User: Which surface of the target does this nanobody cover? The target is an extradiol ring-cleavage dioxygenase LigAB LigA subunit domain-containing protein from Bacteria candidate phyla.

Target sequence: MDLLGFRDLVGRVMTDPDFLDELVRDPGATLADYVLSDDERAMVVQALGRVGQAPTAERARAAKAVLMKRWAM

Starting nanobody: QVKLEESGGGLVQAGRSLRLSCAASEHLLRLFAIGWFRQAPGKERESVAVIFNSPGFTSYADSVKGRFTISRDNAKKTLYLQMNSLKPEDTAVYYCAAEKGFNPSDRSWGQGTQVTVSS

This is the structural model for those sequences.
């Protein structure tokens, strides 16, 4: 069975704006296909609160900013 | 743990260029992220440039945009930082860092290479 991980989720978020919008709208259903660690899941949930506040056209940029902030820490 | 070794640092006159290298123990495409940090004396370590491998985008600190370029040679397992138009403010120890996965405790660091930019 091919399992989708955090790397697959990030890749989809960065390349598929409709998926990102679905993820913001219904995270539980959209994440159901992904196997995430506790730390990864917590970061996604926190990020969706911030990404969802951005206008739709800016959500991919907001998602990139979340990754950059985590990296910089 | 990914093993990382930086090289290419030195003393260079302002306005000149320097290229840093980071040799990795693993194929770079297996990493979630790989990039460069720097730390000047008395300052906190800061991110300079990074490549994320999913889906492969790069980012730079505002202070180096247009002057520095991050790149990689996957065949040689080597990350590069091309530093042009160097300024005294770029003086720092430069570190290579990599994460195999997303967990921040998974981050590996090189020992660093000194870059000193004289006026």
């Amino acid at each position: 069975m091919d399992l989708l991980g955090f790397r697959d989720l990030v890749g989809r978020v960065m390349t598929d704006p409709d998926f990102l919008d679905e993820l913001v709208r219904d995270p539980g259903a959209t994440l159901a296909d992904y196997v995430l660690s506790d730390d990864e899941r917590a970061m996604v949930v926190q990020a969706l609160g911030r990404v969802g506040q951005a206008p739709t056209a800016e959500r991919a940029r907001a998602a990139k900013a979340v990754l950059m902030k985590r990296w910089a820490m | 743990q990914v093993k990382l070794e930086e090289s290419g640092g030195g003393l260079v006159q302002a306005g000149r260029s320097l290229r840093l290298s980071c040799a990795a123990s693993e194929h770079l495409l297996r990493l979630f992220a790989i990039g460069w940090f720097r730390q000047a004396p008395g300052k906190e370590r800061e991110s300079v440039a990074v490549i994320f491998n999913s889906p492969g985008f790069t980012s730079y600190a505002d202070s180096v945009k247009g002057r520095f370029t991050i790149s990689r040679d996957n065949a040689k397992k080597t990350l590069y930082l091309q530093m042009n138009s160097l300024k005294p403010e770029d003086t720092a120890v430069y570190y290579c860092a990599a994460e195999k996965g997303f967990n921040p405790s998974d981050r590996s660091w090189g020992q660093g290479t000194q870059v000193t930019v004289s006026s």

Reply: It covers a mostly helical surface, including the target's hydrophobic Phe6, Val10, Met14, Leu67, Met68 and Trp71 and its basic Arg7, Lys64 and Arg70. Numbering is sequential along each chain, not by an antibody scheme. All structures and outcomes here are computed predictions, not measurements.

User: The starting nanobody is the first template. What does P55A do?

Reply: Predicted binding is stronger, and this design becomes the template. Alanine in CDR2 rests against target Met14, as proline does. Binder Arg30 gains a backbone hydrogen bond to target Arg7, while binder Ser54 loses its bonds to the target backbone. Removing proline's rigid ring may let the loop settle differently.

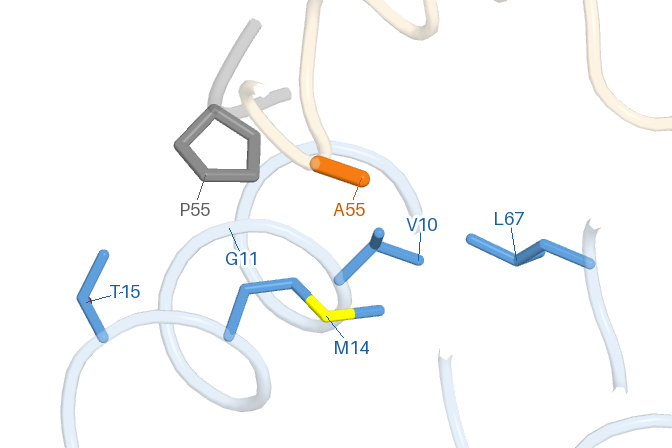
P55A beside target Met14, with the old side chain gray, the new one orange and target residues blue. Each close-up shows one of several predicted models, with close polar atoms joined by dashes; the discussion ignores those that don't recur across predictions.

User: What about N103I in CDR3?

Reply: It is predicted to be tolerated, and the template stays. Asparagine has no steady contact in the template, and isoleucine only grazes target Asp39, Glu40 and Met43.

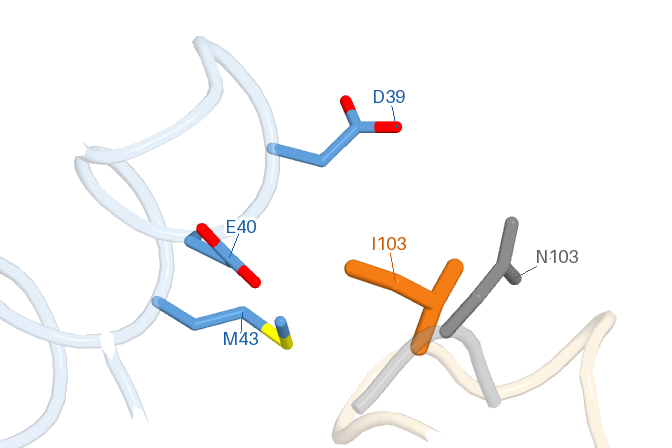
N103I with target Asp39, Glu40 and Met43.

User: And F57Y in CDR2?

Reply: Predicted affinity is lower. Phenylalanine lies against target Lys64, Leu67 and Met68, whereas tyrosine loses Leu67. The added hydroxyl may shift the ring on this largely nonpolar patch.

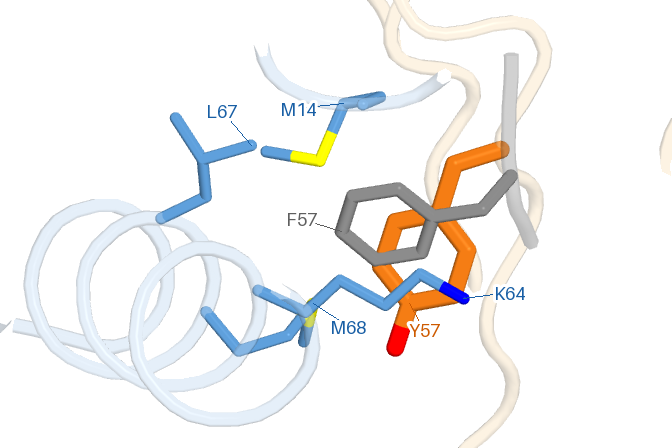
F57Y with target Lys64, Leu67 and Met68.

User: How does L31R+A97P+E99P fare?

Reply: This design is expected to be a weaker binder. Binder Ala97 and Glu99 in CDR3 both contact target Trp71, and neither proline does so steadily. Position 31 only brushes target Arg7 either way. The prolines are plausible culprits, though no swap is isolated.

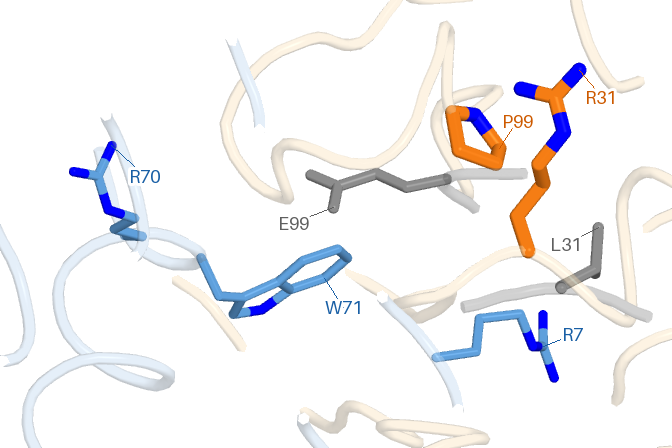
E99P and L31R with target Arg7, Arg70 and Trp71.

User: What happens with S54V+A55P?

Reply: Predicted binding is weaker. Valine meets target Val10 where serine meets Arg7, and proline gives up alanine's contact with target Met14. This fits proline constraining CDR2 unfavorably, although valine may contribute.

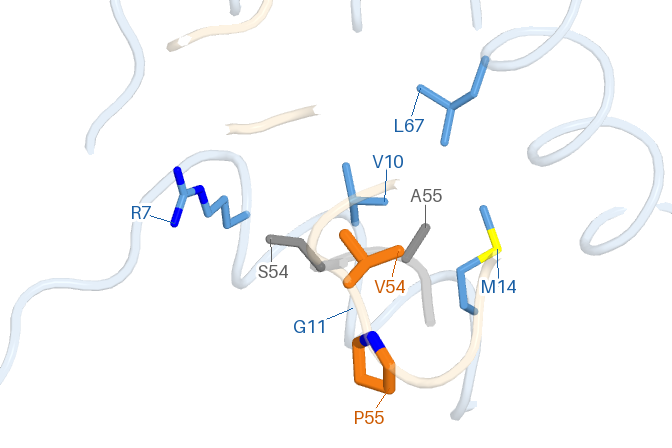
S54V+A55P with target Arg7, Val10 and Met14.

User: And F32Y+I34V+F102D?

Reply: The combination is predicted to be severely damaging. Binder Phe32 in CDR1 covers target Phe6, Val10 and Leu67, but tyrosine moves to Arg7 and hydrogen-bonds to Asp8. Aspartate in CDR3 loses binder Phe102's packing against target Phe6, Met43, Leu67 and Arg70, while position 34 stays marginal. Lost hydrophobic coverage probably matters.

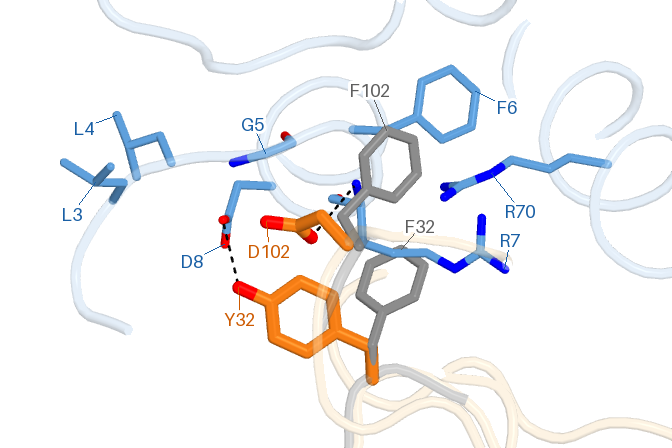
F102D and F32Y near target Phe6, Arg7 and Asp8, with the old binder laid onto the new pose.

User: What does R107L do?

Reply: Predicted affinity is far lower. Binder Arg107 in CDR3 lies against target Trp71 and hydrogen-bonds to the backbone of Arg70 and Trp71. Leucine's side chain cannot form those bonds, which may be why this design cannot be placed reliably.

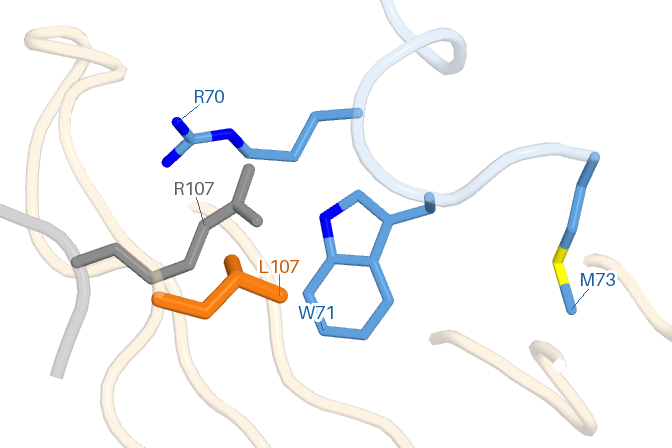
R107L with target Arg70, Trp71 and Met73.

User: How about R30S+S54V?

Reply: Predicted binding is about unchanged, so neither swap is kept. Position 30 in CDR1 bonds to target Arg7 through its backbone, which serine does too. Valine keeps the contact with target Arg7 and adds Val10, without evident benefit.

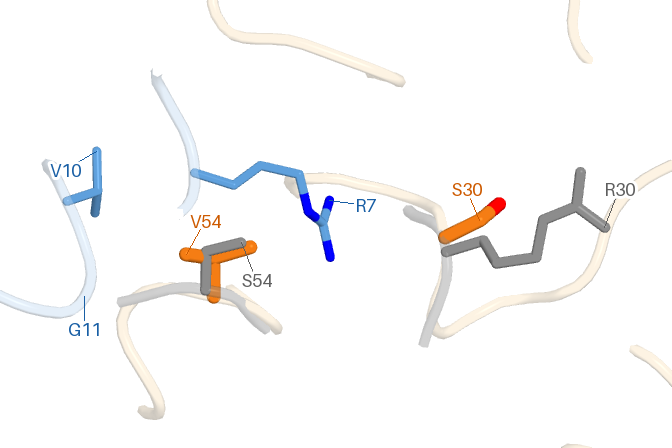
S54V and R30S with target Arg7, Val10 and Gly11.

User: And S54V+E99T+P104V?

Reply: These swaps are predicted to be tolerated, leaving the template as it is. Binder Val54 adds target Val10, binder Thr99 still meets target Trp71, and binder Val104 reaches target Arg70. Binder Arg107 loses its bond to that arginine's backbone, so gains and losses may cancel.

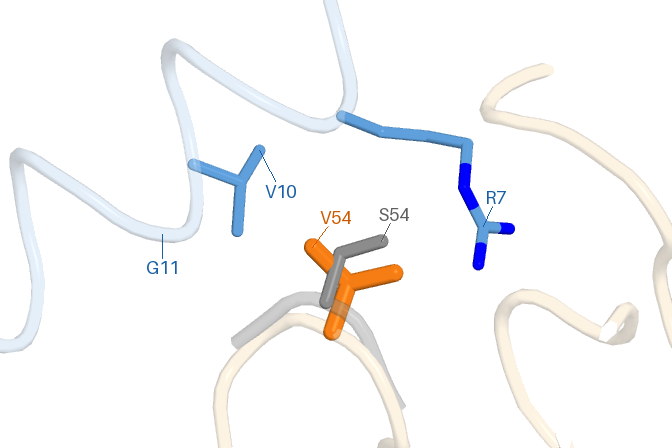
S54V with target Arg7, Val10 and Gly11.

User: What comes of L31F+V50I+F57T?

Reply: A much weaker binder is expected. Position 31 remains peripheral, and isoleucine keeps valine's contacts with target Met68 and Trp71. The small Thr57, however, loses target Leu67 and Met68, and binder Phe32, Phe52 and Arg107 also lose contacts. Removing the ring is a likely cause, but is not isolated.

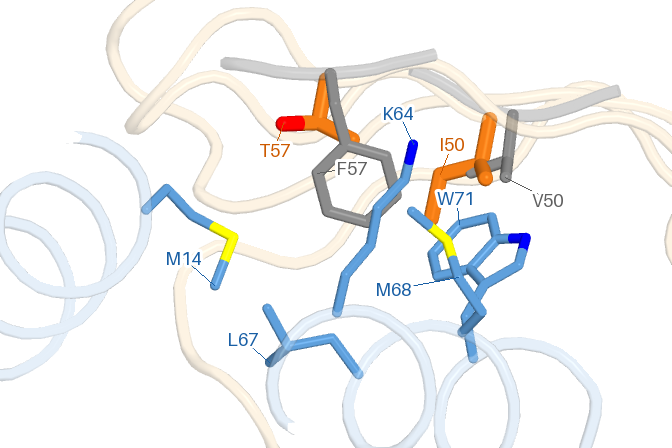
F57T and V50I with target Lys64, Leu67, Met68 and Trp71.

User: What about I34M in CDR1?

Reply: Predicted affinity is similar, and the template stands. Both side chains only skim target Trp71, so little changes at the interface.

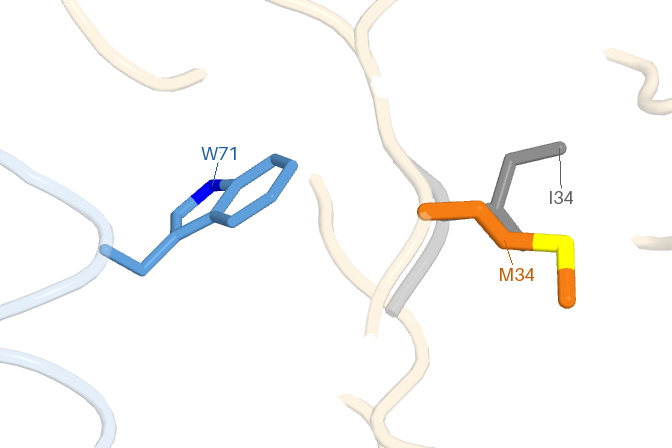
I34M with target Trp71.

User: And next door, G35R?

Reply: It is predicted to be highly damaging. Binder Gly35 sits at the edge of target Trp71, and the arginine design has no dependable binding arrangement. There may be no room for a long, charged side chain.

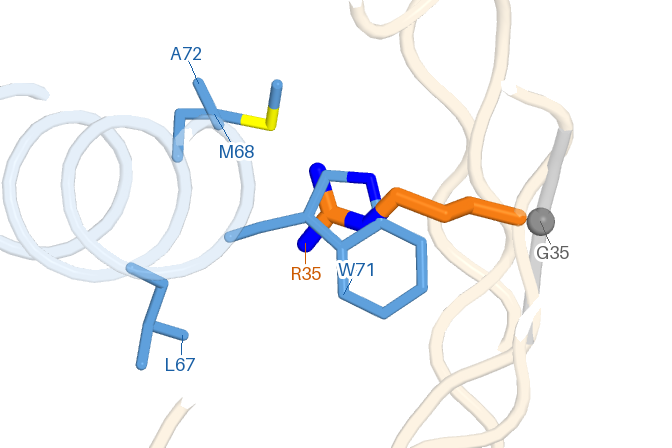
G35R near target Trp71 and Ala72, with the variant laid onto the earlier design's pose.

User: How does S54Y+D106S fare?

Reply: Predicted affinity is higher, making this the template. Where binder Ser54 meets only target Arg7, tyrosine spreads across Phe6, Arg7 and Val10. Position 106 in CDR3 has no steady contact before or after. The broad ring may outweigh contacts lost at binder Arg30 and Val50, though the two swaps are not separated.

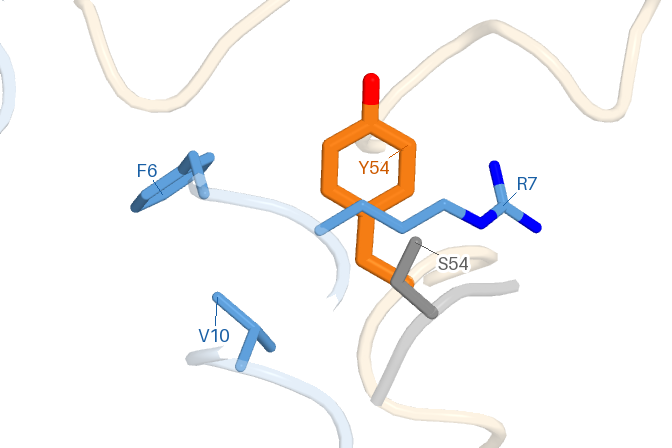
S54Y with target Phe6, Arg7 and Val10.

User: What does F52L do?

Reply: Predicted binding is much weaker. Binder Phe52 in CDR2 presses against target Leu67, Met68 and Trp71, while leucine scarcely reaches the first two and misses the tryptophan. Hydrophobicity alone seems insufficient without the ring's size and shape.

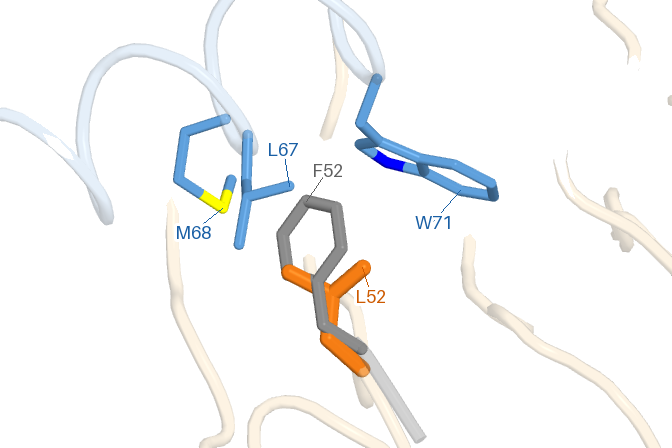
F52L with target Leu67, Met68 and Trp71.

User: And R30S+I34T+F102M?

Reply: This set is predicted to be advantageous and joins the template. Positions 30 and 34 remain marginal. Binder Phe102 contacts target Phe6, Met43, Leu67 and Arg70, whereas methionine merely brushes Met43 and Arg70. The contacts do not explain the gain.

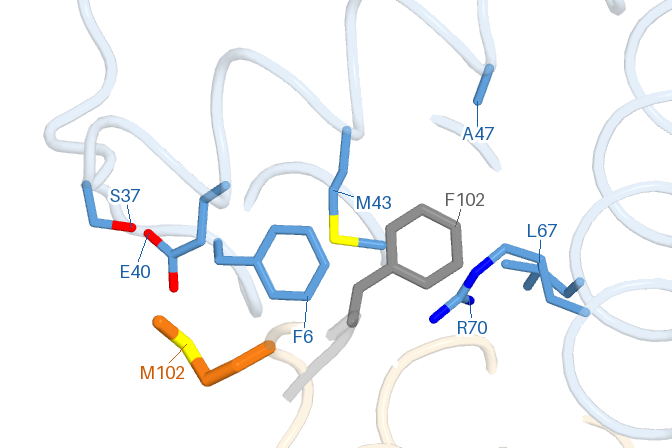
F102M with target Phe6, Met43, Leu67 and Arg70.

User: What about F52I+F57W+P104W?

Reply: Predicted affinity is far lower. The template's Phe52 and Phe57 both cover target Leu67 and Met68, while its Pro104 is peripheral. The new design cannot be positioned with confidence, perhaps because reshaping both CDR2 side chains spoils their fit.

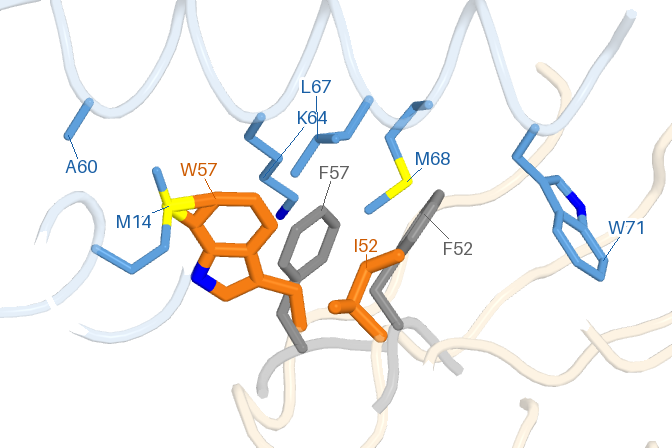
F57W and F52I with target Lys64, Leu67, Met68 and Trp71.

User: What does A55P do by itself?

Reply: This design is expected to be a much weaker binder. Proline still meets target Met14, but neighboring binder Tyr54 loses target Phe6. Proline's backbone restriction may keep the tyrosine from seating fully.

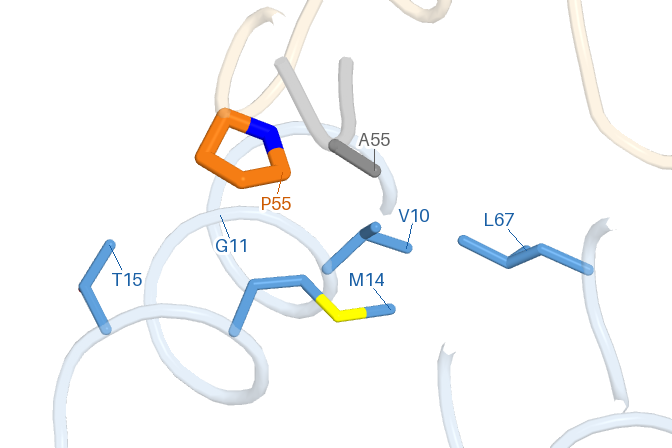
A55P with target Val10, Gly11 and Met14.

User: How about F32I+P104K+R107Y?

Reply: Together they are predicted to be very damaging. No trustworthy complex emerges. The swaps remove the ring covering target Phe6, Val10 and Leu67 and the arginine bonding to the target backbone, and add a positive charge at a position near target Arg70. Any of these could contribute.

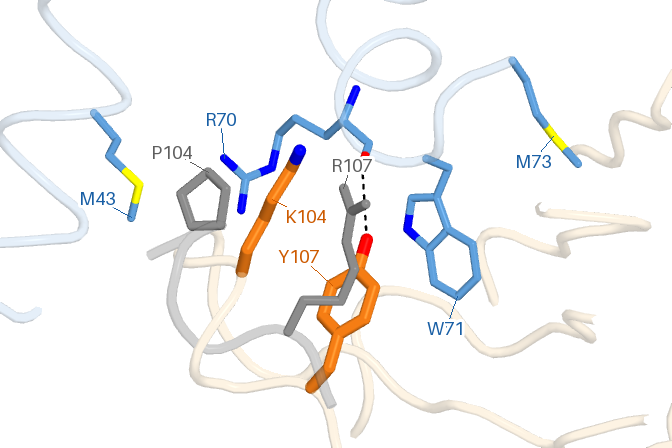
R107Y and P104K with target Met43, Arg70 and Trp71.

User: And A33M+N53Y+Y54K?

Reply: Predicted binding is far weaker. Binder Met33 adds target Leu67, and binder Tyr53 hydrogen-bonds to target Asp8. Yet lysine abandons the patch on target Phe6, Arg7 and Val10, and binder Phe52 and Phe57 lose target Trp71 and Leu67, respectively. The new contacts apparently cannot replace this aromatic packing.

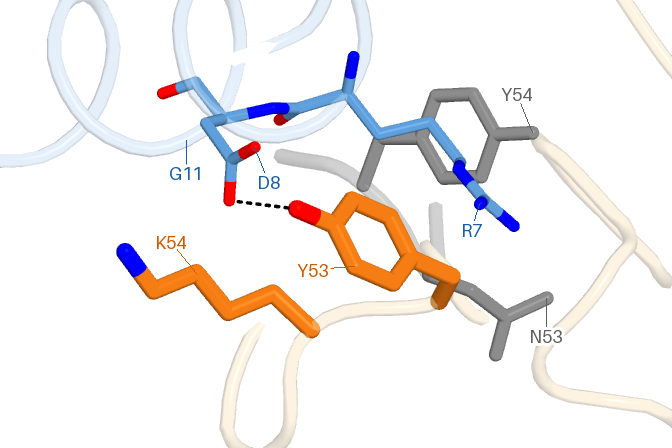
Y54K and N53Y near target Arg7, Asp8 and Gly11, with the old binder laid onto the new pose.

User: Which design is best overall?

Reply: The template carrying R30S+I34T+S54Y+P55A+F102M+D106S. Its predicted binding is far stronger than the starting nanobody's, and its interface is modelled confidently.

Final sequence: QVKLEESGGGLVQAGRSLRLSCAASEHLLSLFATGWFRQAPGKERESVAVIFNYAGFTSYADSVKGRFTISRDNAKKTLYLQMNSLKPEDTAVYYCAAEKGMNPSSRSWGQGTQVTVSS

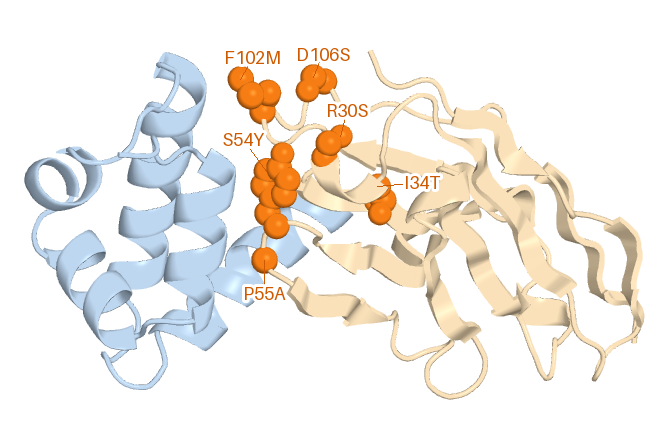
The whole final complex, with the target pale blue, the binder pale orange and side chains that differ from the start as orange spheres.

User: What does this target want from a binder?

Reply: The predictions favor aromatic coverage of its hydrophobic helices. Binder Phe32 and Tyr54 cover target Phe6 and Val10, while binder Phe52 and Phe57 cover target Leu67 and Met68. Target Trp71 is surrounded by binder residues including Ala33, Phe37, Val50, Phe52, Ala97 and Glu99. Arginine is favored at binder position 107, where it bonds to the target backbone, and alanine at 55. Binder positions 30, 34 and 103 appear more forgiving, and 102 accepts methionine alongside other swaps.

The predictions argue against proline at 55, arginine at 35, leucine at 52 or 107, and even tyrosine at 57. With less certainty, since they come only in combinations, they also disfavor prolines at 97 and 99, lysine at 54 and aspartate at 102.